Researcher: The starting design is an 82-residue minibinder against a Desulfitobacterium protein, the cytotoxic translational repressor of a toxin-antitoxin stability system.

Target: MNEFQKEGECVYLVLMTKTADRELNKLPSDIRHKIESSILGLKTWQGNIIKLSGTKNEYRLREGKYRVLFILENGTLYIAGIDDRKDVYRKRG

Starting binder: SFERIPIKLSGKNPKDLVEELKARLRERFSDEEVETILRAFAAAAAHSPGEEFSAVMEKNGRPVQISAGSDIVEAVREYFNQ

Computed backbone of the complex, before any changes:
């Protein structure tokens, strides 16, 4: 099997945990659809992606006031959660 | 929104579960896509044992979510651990 991958040119696998899926399904439909579209865009590394400092492979994808938490490992993106709560870092918007 | 494909399997052992899973996925995905989904589930089991995952795929320009319980994900891991 050929495992050649170029950053930005590969198609990433996207997996959602049960927790992330539950959090996503609680959102109002218009916001949920936007976040779902943003998550699909991660397959080609599209969107407002921020790597978390001090972590090996932890990232956030921003969509409005929401942040999609994910981990990149071996060409796979693991969606760990959807953070819609205010915190010190988000409040300054 | 995601089209959700719930996977319900009746196999009693890892081999039967994986073969049934492959058959269900082949109804909508190519052999290559099925292999990719299986490898993703195996990687997921190794990454977070005992957790349930769903794969996010695109089909005909629309997002699709394939959900599998922890028993199915673990069976896939065993399938690749020959």
């Amino acid at each position: 099997m050929n495992e050649f991958q170029k950053e930005g040119e590969c198609v990433y696998l996207v997996l959602m945990t049960k927790t992330a899926d539950r959090e996503l399904n609680k959102l109002p439909s218009d916001i949920r659809h936007k976040i779902e579209s943003s998550i699909l865009g991660l397959k080609t590394w599209q969107g407002n992606i921020i790597k978390l400092s001090g972590t090996k492979n932890e990232y956030r994808l921003r969509e409005g006031k929401y942040r999609v938490l994910f981990i990149l490992e071996n060409g796979t993106l693991y969606i760990a959660g959807i953070d819609d709560r205010k915190d010190v870092y988000r409040k300054r918007g | 929104s995601f089209e959700r494909i719930p996977i319900k399997l009746s196999g009693k052992n890892p081999k039967d579960l994986v073969e049934e899973l492959k058959a269900r996925l082949r109804e909508r995905f190519s052999d290559e896509e099925v292999e990719t989904i299986l490898r993703a589930f195996a990687a997921a089991a190794a990454h977070s044992p005992g957790e349930e995952f769903s794969a996010v795929m695109e089909k005909n320009g629309r997002p699709v979510q394939i959900s599998a319980g922890s028993d199915i994900v673990e069976a896939v891991r065993e399938y690749f651990n020959q």

How does it sit?

Modeller: Every structure and outcome here is computed, not measured. The binder's second strand pairs with a target strand, S54 and V56 making backbone hydrogen bonds to target M16 and V14. Its second helix covers target L13 and L15 and reaches Y78. Near the binder's N-terminus, F2 rests against target L24 and E36, while R4 forms a salt bridge with target D21 and a hydrogen bond to N25.

Researcher: Up, down or flat: how does H47F with P63G affect binding?

Modeller: Up, by prediction, so this mutant becomes the running best. On the second helix, F47 gives up histidine's hydrogen bond to target E73 and lies against I71 and Y78, a patch that plausibly prefers a nonpolar ring. On the third strand, G63 largely releases target L40, which binder F2 now reaches. Neither replacement can be credited alone.

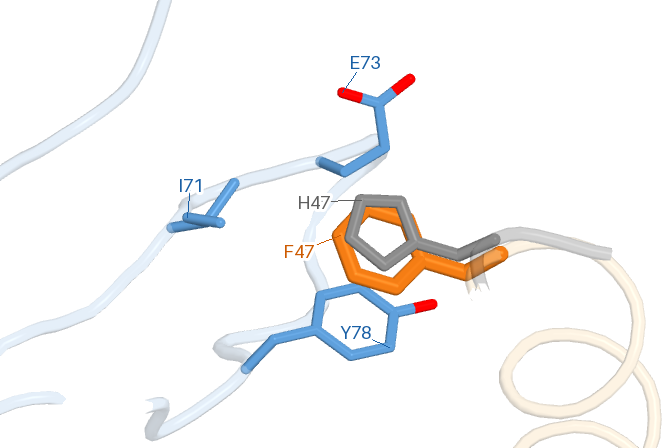
H47F beside target I71, E73 and Y78, with the old side chain gray, the new one orange and target residues blue. In every panel, a dashed line is a polar contact in that particular model; the text follows the consensus of the predictions, so the two can differ.

Researcher: Is binding better after S1H with F2H, or not?

Modeller: Not. It's predicted to be far worse. Binder S1 and F2 both hydrogen-bond through the backbone to target E36, with S1 against H33 and F2 against L40. The mutant cannot be placed reliably, so its contacts are unknown.

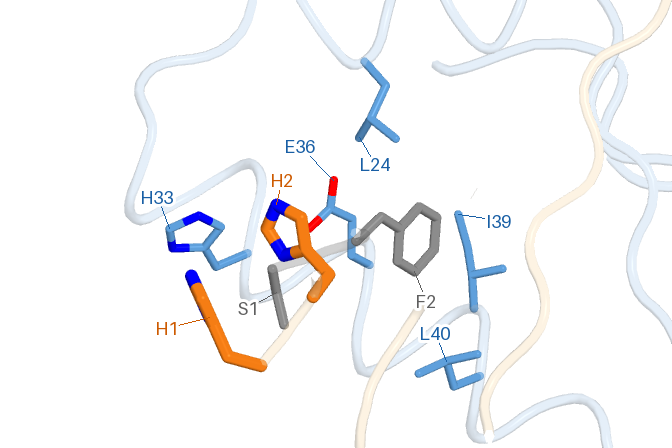
S1H and F2H, laid onto the earlier design's pose, near target H33, E36 and L40.

Researcher: What would you expect from E51S with F53I?

Modeller: Expect roughly unchanged binding, so neither is kept. Binder loop residue 51 loses only glancing contacts. On the second strand, I53 keeps target T17 and trades Y78 for L15 and M16, perhaps enough nonpolar contact to compensate.

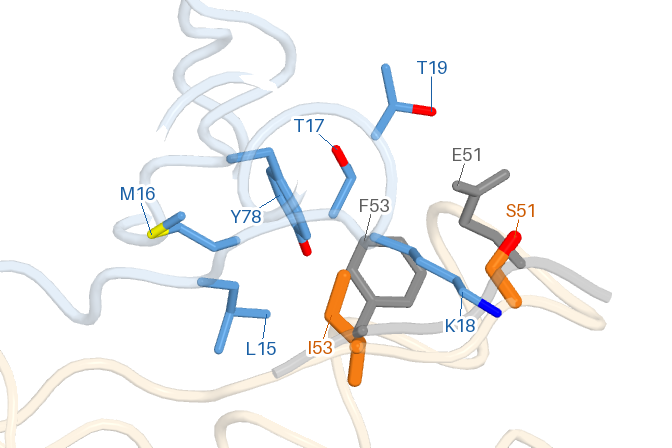
F53I and E51S near target L15, M16, T17, K18 and Y78.

Researcher: Gain, loss or no change from F47Y with G63V?

Modeller: A predicted loss. Y47 meets target I71 and Y78 just as phenylalanine does. V63 settles against target L40, while binder F2 loses that contact. Valine may displace F2, though the added hydroxyl could also be responsible.

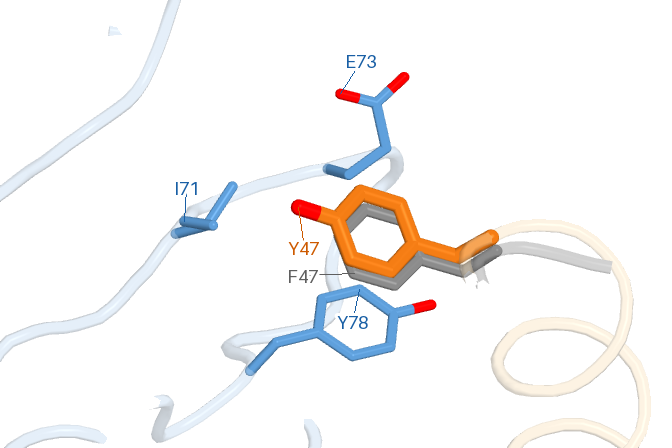
F47Y beside target I71, E73 and Y78.

Researcher: Does S1T with G63W send binding up, down or leave it flat?

Modeller: Sharply down, as modelled. Unlike glycine, W63 leans on target L40 and K43. T1 keeps its backbone bond to target E36 but leaves H33, and binder F2 and R4 lose hydrogen bonds to target E36 and N25. The bulky ring may unsettle the binder's N-terminus.

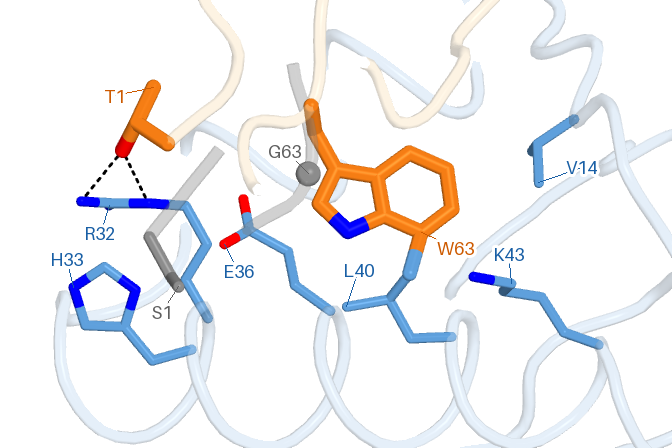
S1T and G63W near target H33, E36, L40 and K43.

Researcher: Is binding better after F2H alone?

Modeller: No, the prediction is far worse. H2 has no lasting contact where phenylalanine holds target E36 and L40, and binder R4 loses target D21 and N25. New contacts along the paired strands don't compensate. The nonpolar ring seems to anchor this end of the binder.

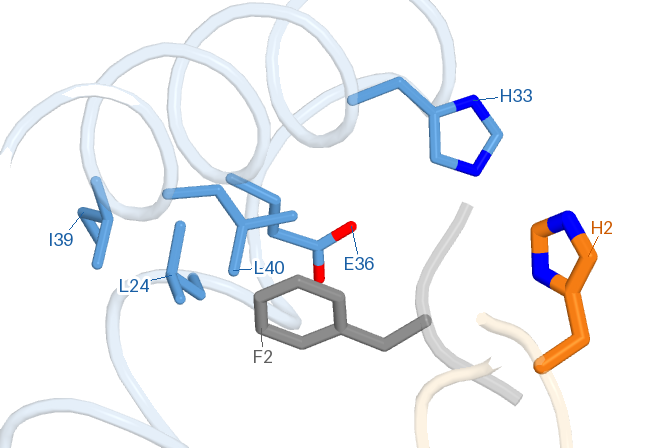
F2H near target L24, H33, E36, I39 and L40.

Researcher: What should I expect from F53A?

Modeller: Expect weaker binding. The ring's contacts with target T17 and Y78 give way to a faint touch on M16, and binder E52 loses its backbone bond to target K18. Alanine is probably too small for the space.

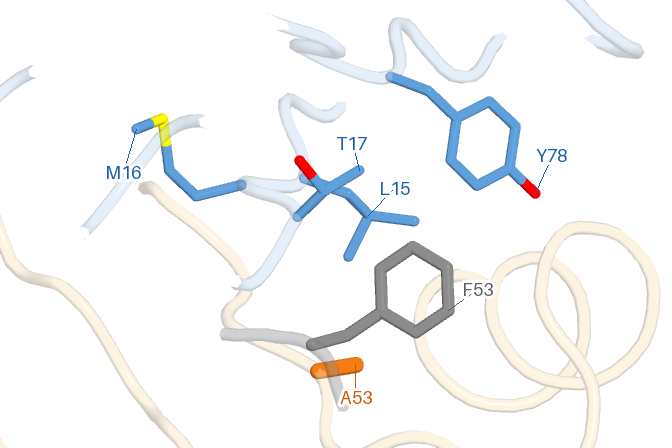
F53A near target L15, M16, T17 and Y78.

Researcher: Gain, loss or no change from E52D?

Modeller: A computed gain, and it joins the running best. The shorter loop side chain stays against target K18 but loses the salt bridge and backbone hydrogen bond, while binder E58 gains contact with target L40. These contacts don't readily explain the improvement.

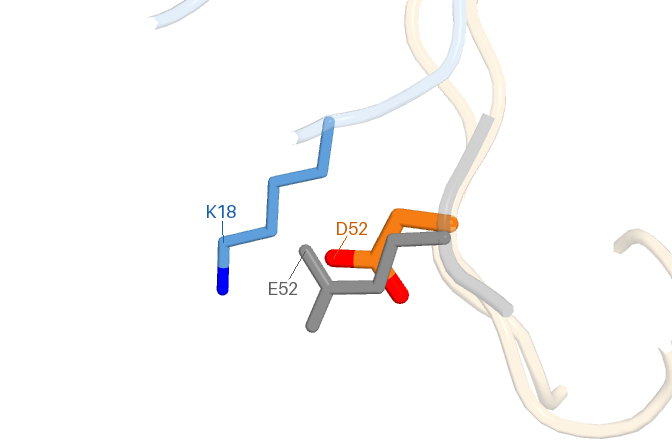
E52D beside target K18.

Researcher: Up, down or flat for S1Q with F53Q?

Modeller: Far down, in the prediction. Q1 keeps serine's contact with target H33, but Q53 loses Y78 and only grazes M16 and T17. A polar amide may be a poor substitute for the ring, though Q1 could share the blame.

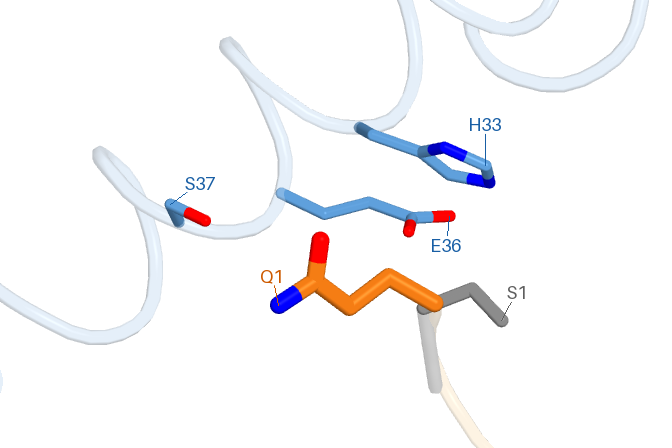
S1Q near target H33, E36 and S37.

Researcher: Is binding better after F2K with A40M, or not?

Modeller: Not. Modelled binding is much worse, with no dependable placement. Lysine removes the apparent anchor beside target E36, and methionine lengthens a second-helix side chain already touching target L13 and L15. Either could be disruptive.

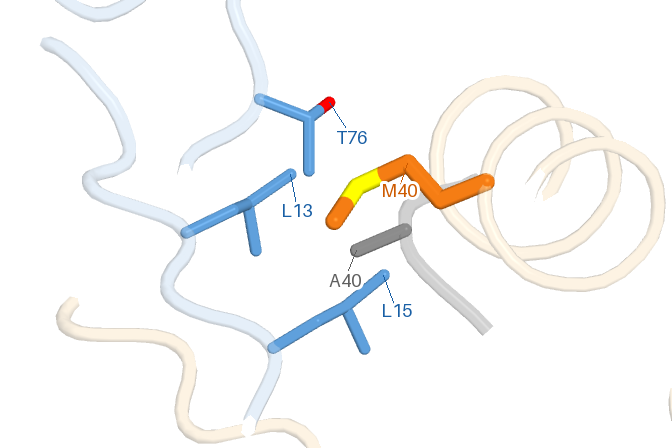
A40M near target L13, L15 and T76.

Researcher: What would you expect if A40I and E51D were applied?

Modeller: Expect much weaker binding. I40 still meets target L13 and L15, D51 loses a slight touch on T17, and binder E58 leaves target L40. Isoleucine may crowd a gap sized for alanine, but the contacts don't establish that.

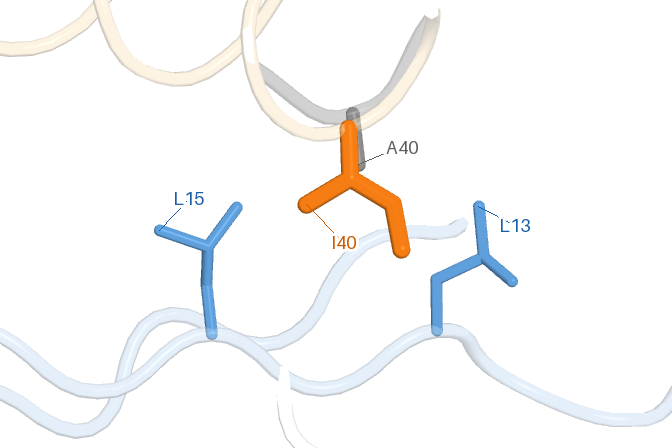
A40I beside target L13 and L15.

Researcher: Gain, loss or no change from T36N with V56M?

Modeller: A large predicted loss. Second-helix residue 36 still only skims the target. M56 retains valine's contacts with target V14 and M16 but loses a backbone bond to K43, and binder F2 loses its bond to target E36. The longer side chain may shift the fit.

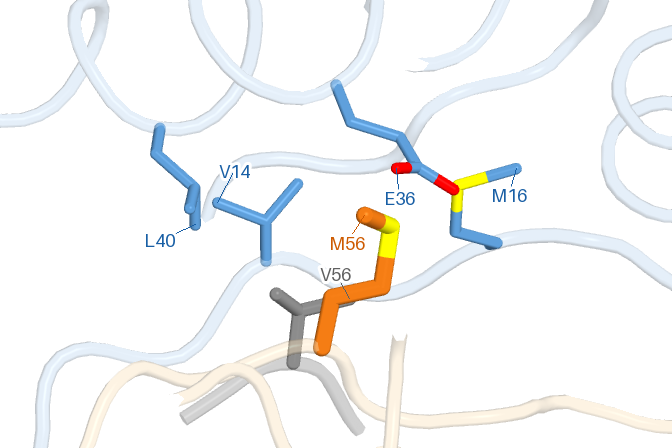
V56M near target V14, M16, E36 and L40.

Researcher: Up, down or flat with S1N and A43V?

Modeller: Steeply down, as computed. N1 adds a hydrogen bond to target H33, and second-helix residue 43 still just brushes target Y78. However, binder R4 loses its salt bridge to target D21, and binder F47 loses target I71, which may outweigh the new bond.

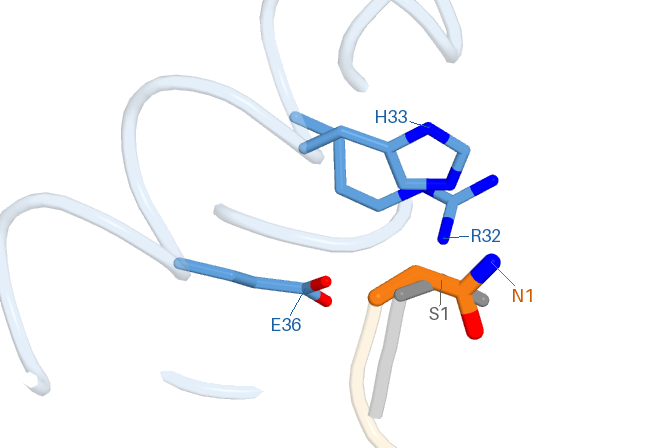
S1N near target R32, H33 and E36.

Researcher: Is binding better after E27K with A55V?

Modeller: Better, yes, by prediction, and both enter the running best. On the second strand, V55 sits against target L15, which alanine scarcely reaches, and binder R4 gains a salt bridge to target E36. First-helix residue 27 has no stable target contact either way. Improved nonpolar packing is the likelier cause, though it isn't isolated.

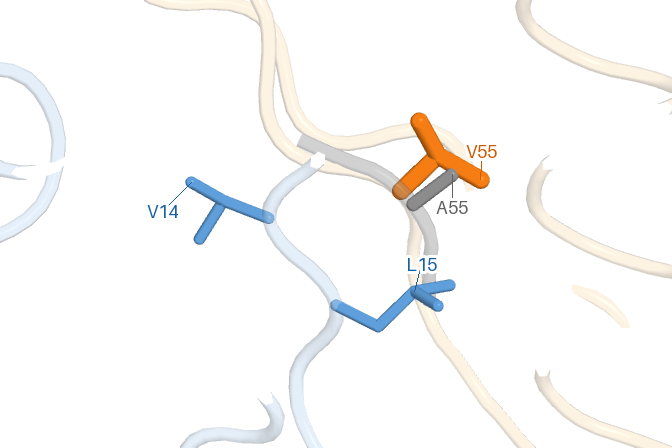
A55V beside target V14 and L15.

Researcher: What would you expect from S1A with F53L?

Modeller: Expect far weaker binding. A1 lies more firmly against target H33 than serine does, while L53 keeps target T17 but loses L15. Binder A40 also loses target L15, so poorer coverage of that leucine may contribute.

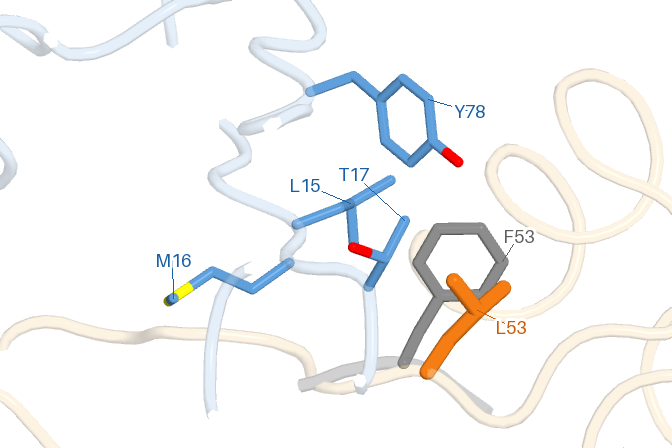
F53L near target L15, M16, T17 and Y78.

Researcher: Gain, loss or no change from D52E?

Modeller: A modelled loss, so aspartate stays. Both acids form a salt bridge with target K18 here, and glutamate restores the backbone bond, but binder R4 loses its bridge to target E36. The shorter acid is favored again, for reasons the local contacts don't reveal.

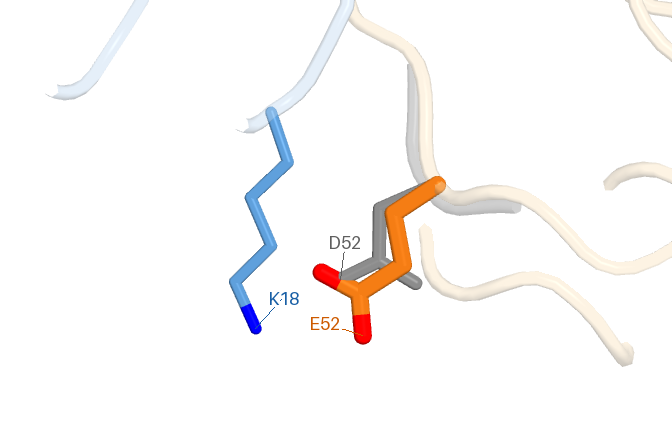
D52E beside target K18.

Researcher: Which design is best overall?

Modeller: The one carrying E27K, H47F, E52D, A55V and P63G. It is predicted to bind far better than the start, with a confidently modelled interface.

Final binder: SFERIPIKLSGKNPKDLVEELKARLRKRFSDEEVETILRAFAAAAAFSPGEDFSVVMEKNGRGVQISAGSDIVEAVREYFNQ

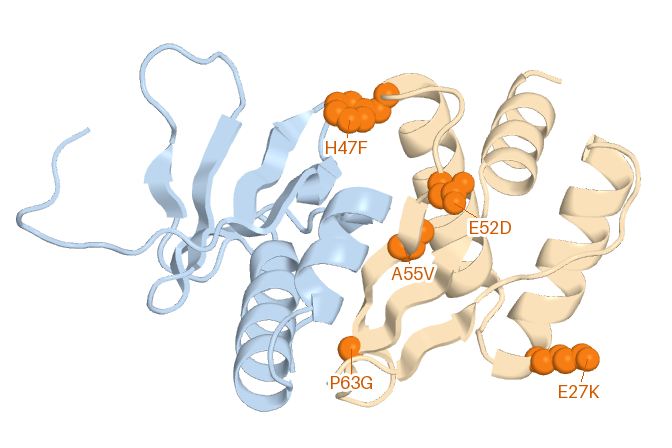
The final complex, with the target pale blue, the binder pale orange and side chains that differ from the start as orange spheres.

Researcher: What does this target want from a binder?

Modeller: The predictions favor a paired strand with closely fitting nonpolar side chains around it. Binder S54 and V56 supply backbone bonds to target M16 and V14, while binder A40, A44, F53 and V55 surround target L15, and F47 covers target I71 and Y78. Position 53 appears to need nonpolar bulk: alanine falls short, isoleucine is tolerated in one pairing, and leucine fares badly in another.

At the edges, they favor phenylalanine at binder position 2, arginine at 4 reaching target D21, N25 and E36, and aspartate over glutamate at 52, beside target K18.

They argue against histidine at binder position 2. Mutants that replace S1, or enlarge A40, A43, V56 or G63, also fare worse, though each carries a second replacement, so those warnings are less certain. An extra hydrogen bond is no guarantee of better predicted binding, especially when contacts elsewhere are lost.